The target is a NEAT domain-containing protein from Pedobacter.

Target sequence: MQKHIIYILIITFLSACSYGTYEMNKGPLNIATKASYNVTYKVLASSSATVTFTDESGNQKTLENISGEWEKSINIKSGQKVQFTVDSKDKQLASVLVDQKPISTIDKTNKTAHYSLSFVLP

Starting nanobody, numbered sequentially along the chain: QWQLVESGGGLVQAGGSLRLSCTASGFTVSKYLMGWYRQTAGNEREWVAFILPDGDTMYADSVKGRFTISRDNAKNTVYLQMNSLKPEDTAVYYCATALGNLGFTTSWGQGTPVTVSS

Every structure and binding outcome here is a computed prediction, and nothing has been measured.

The first variant is M58I, in CDR2, where the binder's Met58 rests against target Leu44, Lys91, Gln92 and Leu93. The replacement is predicted to weaken binding, so the starting design remains the parent, the best design so far and the base for each new variant. The model cannot place this nanobody reliably, which suggests that the starting interface has little room for a shorter, branched side chain here.

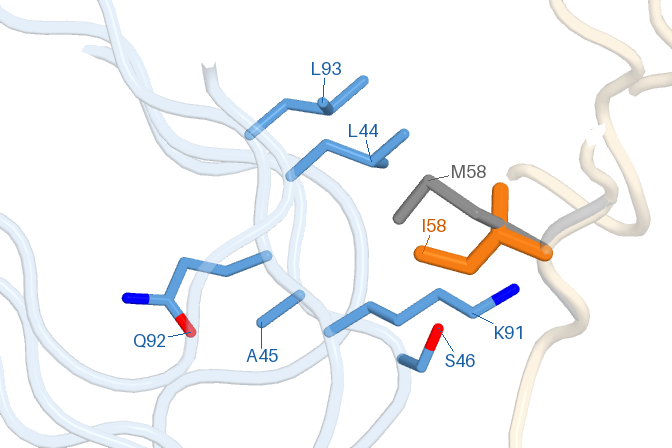
M58I laid onto the parent's pose near target Leu44, Lys91, Gln92 and Leu93, with the old side chain gray, the new one orange and target residues blue. These views use one predicted model apiece and draw its polar contacts as dashes; the text goes by what most predictions agree on, which may be fewer bonds.

M58L, Y59W and G103D change the same methionine together with Tyr59, which grazes target Ser46, and Gly103 of CDR3, which has no lasting contact. The modelled interaction gets weaker, and none is kept. With no dependable structure of the complex, the loss cannot be assigned to any one replacement.

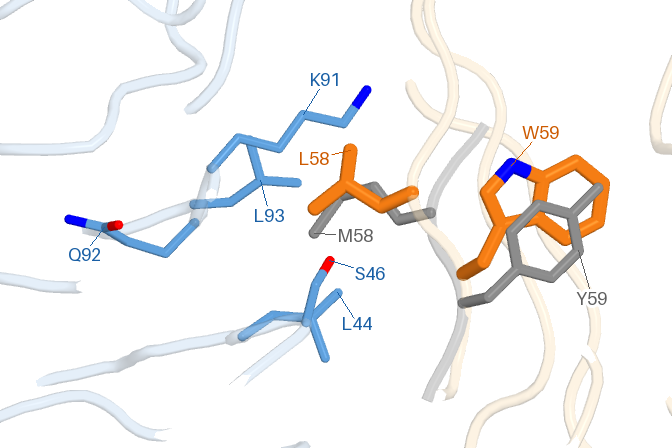
M58L and Y59W beside target Leu44, Ser46 and Leu93.

F104E puts an acid in place of the CDR3 phenylalanine that lies against target Lys42. By the model, this variant is less likely to bind, and it is set aside. No clear binding mode emerges. Glutamate could in principle pair with the lysine, but this parent seems to depend on the packing of the ring.

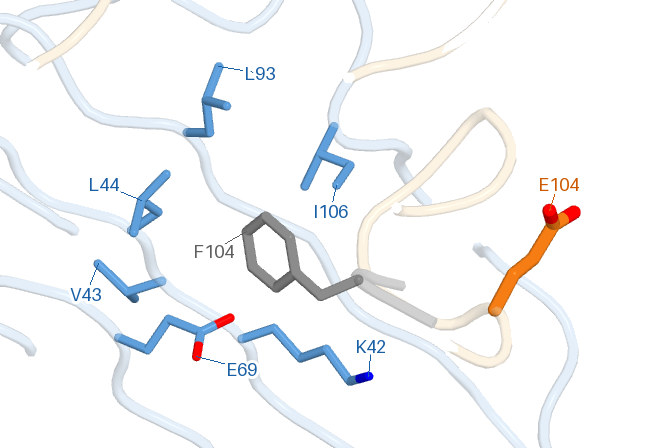
F104E on the parent's pose, near target Lys42, Val43 and Glu69.

N101Y enlarges a CDR3 asparagine that only brushes target Thr105, Ile106 and Asp107. Predicted binding is about the same, so the parent keeps Asn101. The tyrosine does settle against target Ile106 and Asp107, but extra contact with this loop apparently adds little.

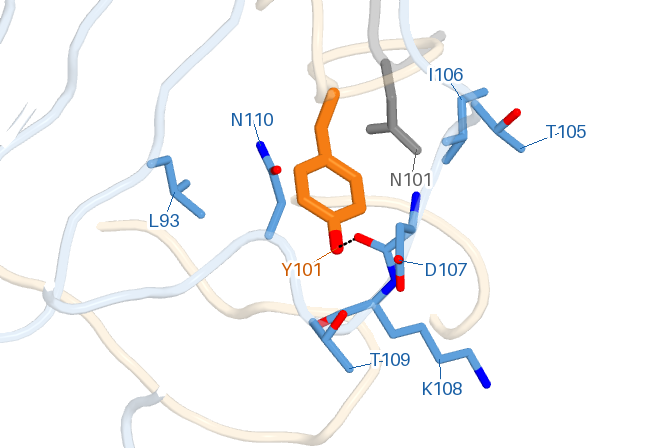
N101Y next to target Thr105, Ile106 and Asp107.

In L102K, a CDR3 leucine in faint contact with target Pro102 becomes lysine. The replacement is computed to be favorable, and this variant becomes the parent. Lys102 itself just reaches target Lys42, while the binder's Phe104 gains packing against target Ala94. The benefit may therefore come from how the loop sits, since the lysine's own contact explains little.

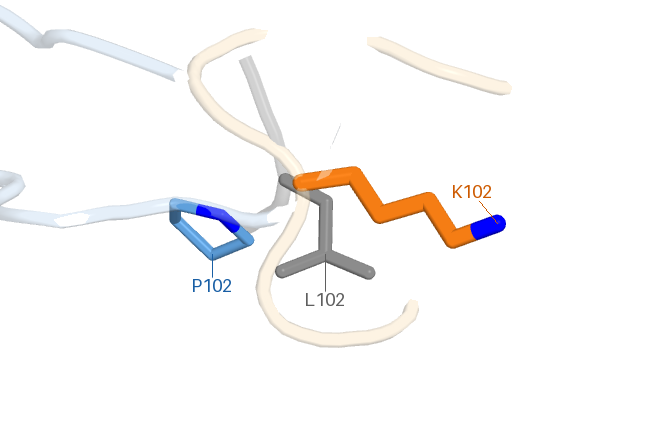
L102K with target Pro102.

N101E places a negative charge at the binder's Asn101, which now lightly touches target Pro102 and Thr105. The modelled interaction gets weaker, and the parent stands. Glu101 only skims target Pro102, and the binder's Leu52 picks up target Leu93. The charge finds no evident partner, though these contacts give no clear cause for the loss.

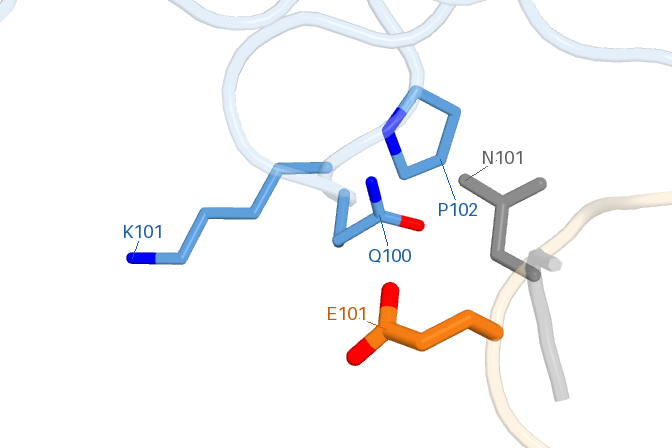
N101E near target Gln100, Lys101 and Pro102, with the parent laid onto the variant's pose.

L52Y, D56G and G103R come together. In the parent, Leu52 leans on target Lys111, Asp56 forms salt bridges with target Lys91 and Lys111, and Gly103 grazes target Ser95 and Thr105. The set is predicted to weaken binding greatly and is dropped. The model finds no convincing complex. Removing an acid and adding an arginine opposite a lysine-rich surface is a plausible cause, but the effects are not separated.

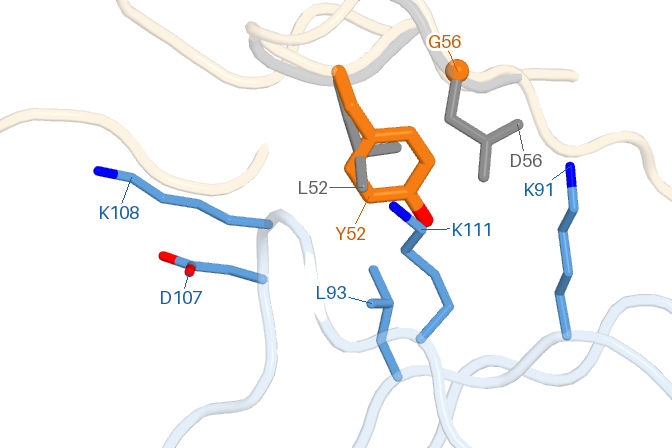
L52Y and D56G on the parent's pose, near target Lys91, Lys108 and Lys111.

G100P, N101E and G103L all fall in CDR3. The binder's Gly100 has no steady partner, Asn101 brushes target Pro102 and Thr105, and Gly103 brushes target Ser95 and Thr105. The modelled interaction gets stronger, and all three pass into the parent. Leu103 lies across target Lys42, Leu93, Ala94 and Ser95, while the binder's Phe104 gives up target Leu93 and Ala94. Glu101 makes a backbone hydrogen bond to target Ser95 and rests on target Pro102. Leucine covering this strand surface is an attractive explanation, given that N101E alone is computed to be unfavorable, but proline may also help by stiffening the loop.

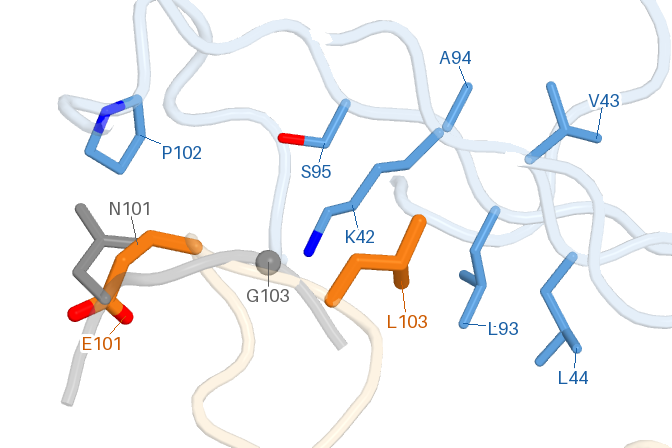
G103L and N101E among target Lys42, Leu93, Ala94, Ser95 and Pro102.

D56Y, M58W and E101F introduce aromatic rings. They replace the aspartate paired with target Lys91 and Lys111, the methionine lying against target Leu44 and Leu93, and the glutamate at target Ser95 and Pro102. By the model this variant is far less likely to bind, and it is not kept. It has no reliable placement, so lost salt bridges and crowding at binder position 58 are only possible explanations.

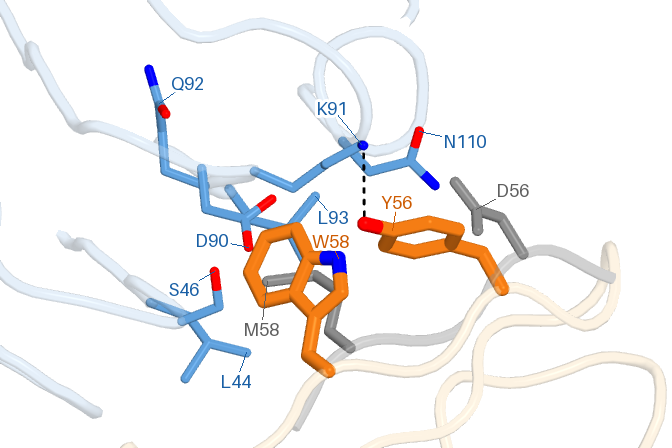
M58W and D56Y near target Leu44, Lys91 and Leu93.

D54E, K102R and L103D alter the binder's Asp54, salt-bridged to target Lys111, its Lys102, joined to target Lys42 by a backbone hydrogen bond, and its Leu103, seated on the target's strands. The combination is computed to be strongly unfavorable, leaving the parent as it is. No trustworthy complex results. L103D is the most drastic change, putting a charge where a nonpolar side chain packs, but it is not tested alone.

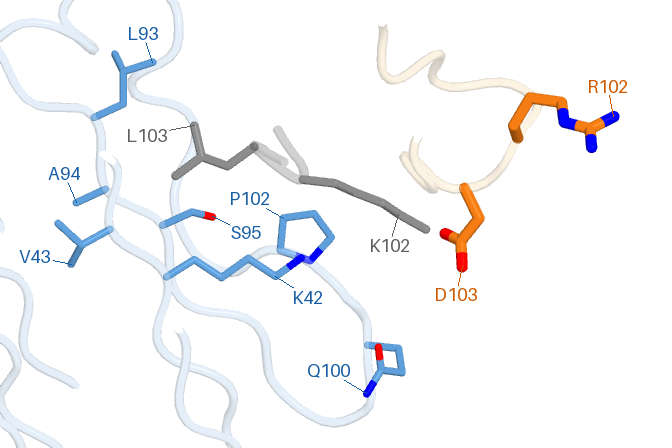
L103D and K102R on the parent's pose, near target Lys42, Leu93, Ser95 and Pro102.

F104E is tried on the current parent, whose Phe104 contacts target Lys42, Val43 and Glu69. Here it is predicted to strengthen binding, and it is carried forward. Glu104 hardly touches target Lys42, but its neighbors gain: Lys102 packs against target Leu97 and hydrogen bonds to the backbone of target Gln100, and Leu103 adds a backbone hydrogen bond to target Lys42. With Leu103 supplying the packing, the ring is probably dispensable, and removing it may let CDR3 sit closer. The same replacement can thus have opposite predicted effects in different parents.

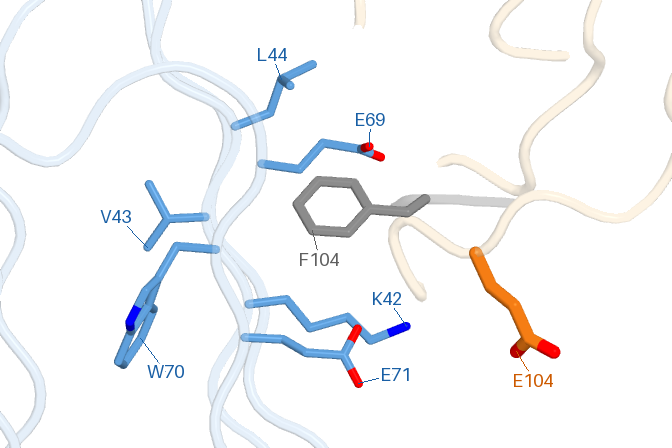
F104E beside target Lys42, Val43 and Glu69.

S30N, L52V and L99D touch each of the CDRs. Of the old residues only Leu52 has a steady contact, with target Lys108. The variant is more likely to bind, by the model, and becomes the parent. Val52 grazes target Leu93, while Asn30 and Asp99 make no lasting contact. Elsewhere the binder's Glu104 gains a salt bridge with target Lys42, and its Asp56 loses one with target Lys91. The gain looks indirect and cannot be credited to a single replacement.

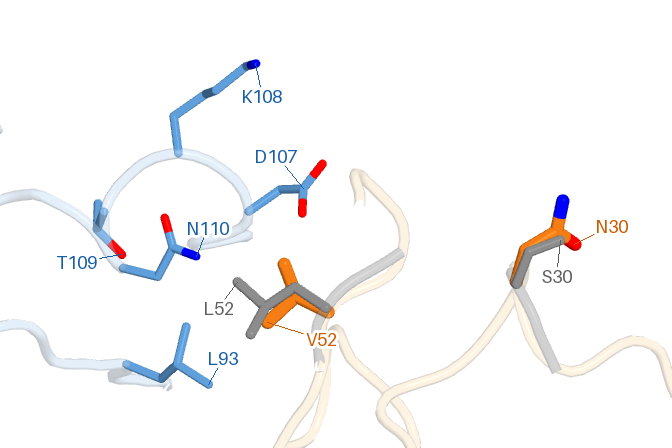
L52V and S30N, with target Leu93 and Lys108.

M58S puts a small polar residue in place of the methionine spanning target Leu44, Lys91, Gln92 and Leu93. The modelled interaction gets much weaker, so Met58 stays. Ser58 makes only glancing contact with target Ser46 and Lys91, and the nanobody shifts. Its Phe50 gains target Leu93, but its Tyr59 and Asp61 lose their backbone hydrogen bonds to target Ser46, and its Glu101 no longer packs against target Pro102. Bulk at position 58 appears to hold the wider interface in register.

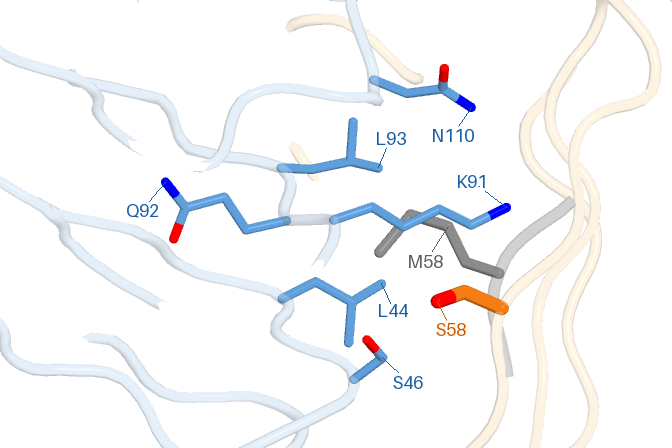
M58S near target Leu44, Ser46, Lys91 and Leu93.

V52L, D56W and E101Q change Val52, at the edge of target Leu93, Asp56, now without a steady partner, and Glu101, at target Ser95 and Pro102. Together they are predicted to weaken binding and are discarded. Leu52 packs against target Leu93, Trp56 covers target Lys91 and Leu93, and Gln101 keeps the glutamate's contacts. The added packing does not explain the loss, but removing two negative charges near the target's lysines might.

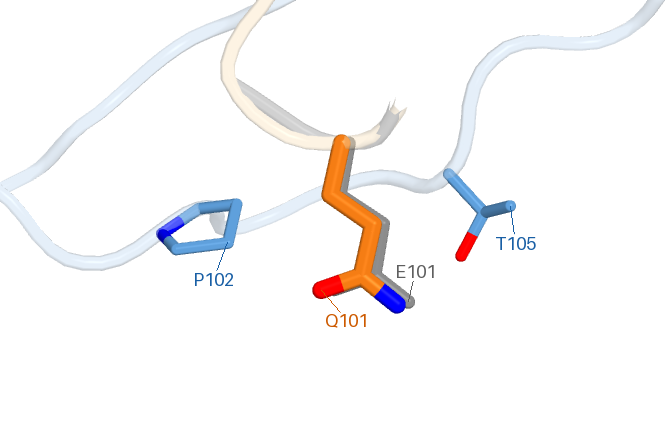
E101Q beside target Pro102 and Thr105.

M58I is now made in a parent whose Met58 still contacts target Leu44, Lys91, Gln92 and Leu93. The modelled interaction is essentially unchanged, and methionine is retained. Ile58 keeps the target stretch from Lys91 to Leu93 and trades target Leu44 for Ser46. The better anchored CDR3 may let this parent tolerate a shape that the starting design does not.

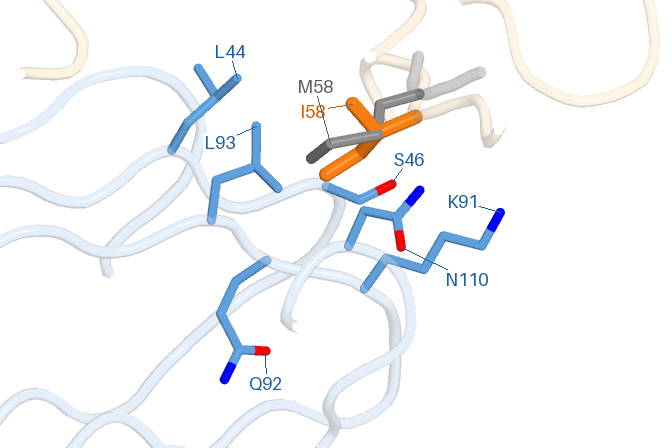
M58I among target Ser46, Lys91, Gln92 and Leu93.

K31R exchanges one basic residue for another in CDR1, where Lys31 makes no persistent contact. The replacement is computed to be neutral and is not adopted. Arg31 also stays clear of the target, which probably explains the lack of effect.

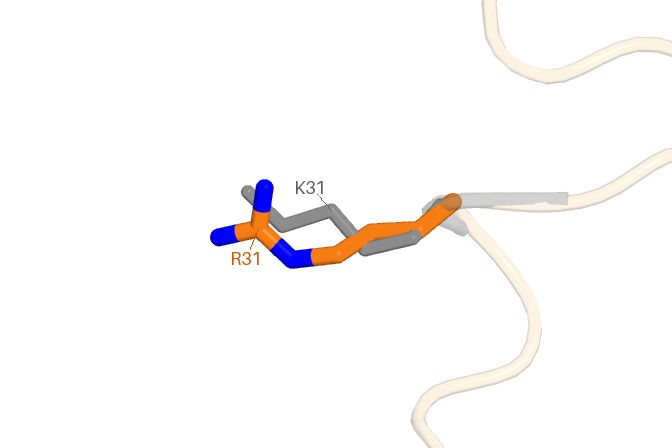
K31R, with no target residue close enough to draw.

M58D brings a carboxylate to the methionine's site against target Leu44, Lys91, Gln92 and Leu93. By the model, binding becomes far less likely, and the parent is unchanged. The nanobody cannot be placed with confidence. Aspartate is presumably too short to fill the site and costly to strip of water beside two leucines, even with a lysine nearby.

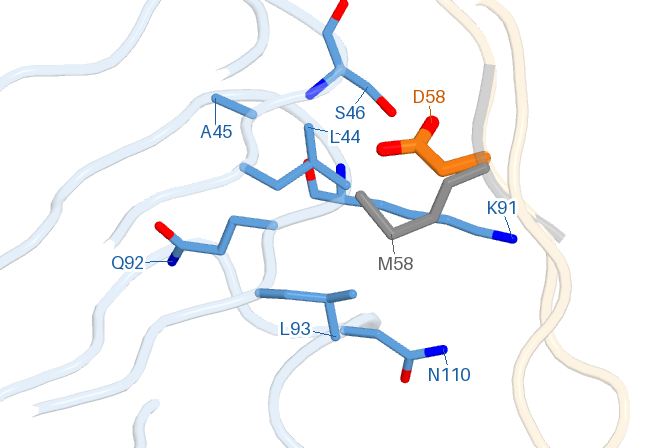
M58D on the parent's pose, near target Leu44, Lys91 and Leu93.

V52Y, Y59S and E101H replace the valine grazing target Leu93, the tyrosine with a backbone hydrogen bond to target Ser46, and the glutamate at target Ser95 and Pro102. The set is computed to be very unfavorable and is left behind. Tyr52 rests on target Leu93, and His101 keeps the old contacts and adds target Thr105, but Ser59 loses the hydrogen bond. The binder's Leu33 also leaves target Leu93, and its Lys102 loses the bond to target Gln100. These losses may outweigh the gains, which include a restored salt bridge from Asp56 to target Lys91.

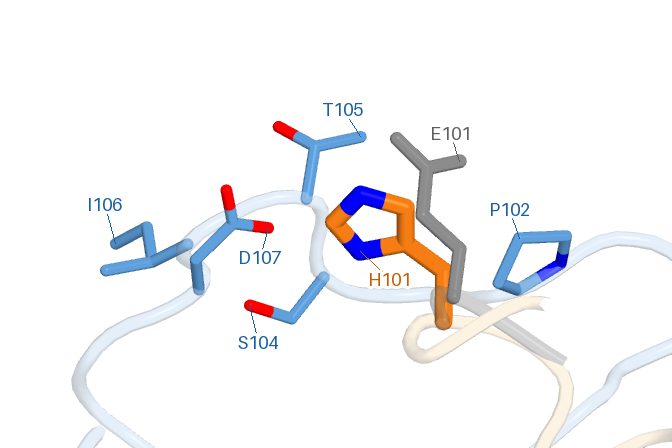
E101H near target Pro102, Thr105 and Ile106.

K102W replaces a lysine that lies along target Leu97 and Pro102, hydrogen bonds to the backbone of target Gln100 and has a backbone bond to target Lys42. It is predicted to weaken binding sharply, so Lys102 stays. Trp102 keeps target Lys42 and Leu97 but loses Gln100 and Pro102, and the binder's Leu103 comes away from target Ala94 and Ser95. A salt bridge from Asp54 to target Lys111 does not compensate. The rigid ring probably cannot mimic lysine's slender chain and polar tip, and seems to unseat its neighbor.

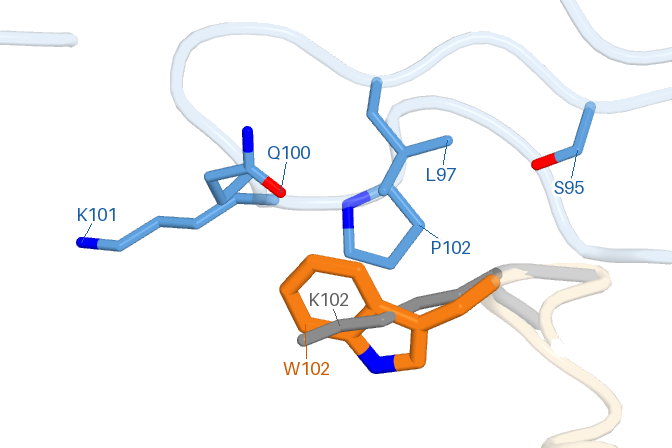
K102W among target Leu97, Gln100 and Pro102.

The best design overall carries S30N, L52V, L99D, G100P, N101E, L102K, G103L and F104E. Its interface is predicted with confidence, and by the model it is far more likely to bind than the starting nanobody.

Final sequence: QWQLVESGGGLVQAGGSLRLSCTASGFTVNKYLMGWYRQTAGNEREWVAFIVPDGDTMYADSVKGRFTISRDNAKNTVYLQMNSLKPEDTAVYYCATADPEKLETTSWGQGTPVTVSS

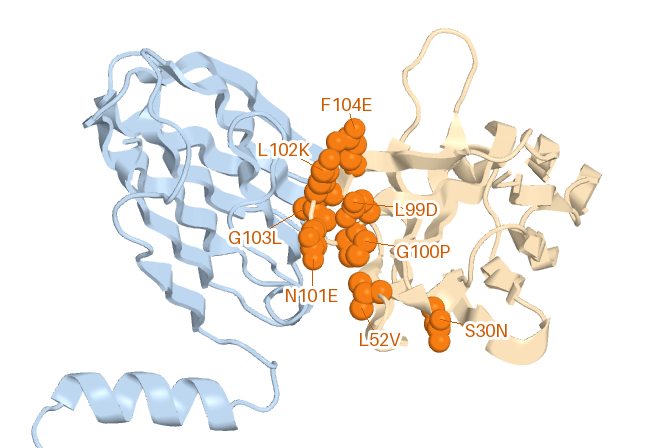
The whole final complex, with the target pale blue, the binder pale orange and side chains that differ from the start as orange spheres.

The predictions favor a binder that covers the target's strands around Leu44 and Leu93 with nonpolar side chains and secures the edges with hydrogen bonds. Binder position 58 needs a medium-sized hydrophobic residue: methionine serves throughout, and isoleucine is tolerated in the later parent. The binder's Leu33, Trp47 and Phe50 complete this patch, its Tyr37 bonds to target Glu69 and its Lys64 pairs with target Asp90, although none of these is varied. Backbone hydrogen bonds join binder Thr57 to target Lys91, and binder Tyr59 and Asp61 to target Ser46.

In CDR3, the predictions favor lysine at 102 reaching target Gln100, leucine at 103 lying over target Leu93 to Ser95, and backbone hydrogen bonds to target Lys42 and Ser95. Glutamate at 101 is favored only in company with Pro100 and Leu103, and glutamate at 104 only once the loop is reshaped. Acids suit the rim, where binder Asp54 meets target Lys108 and binder Glu104 meets target Lys42. The predictions argue against a small polar or charged residue at 58, tryptophan at 102 and, less certainly, a charge at 103. Every combination that adds a larger aromatic to CDR2 is also computed to be unfavorable, even where it creates new packing.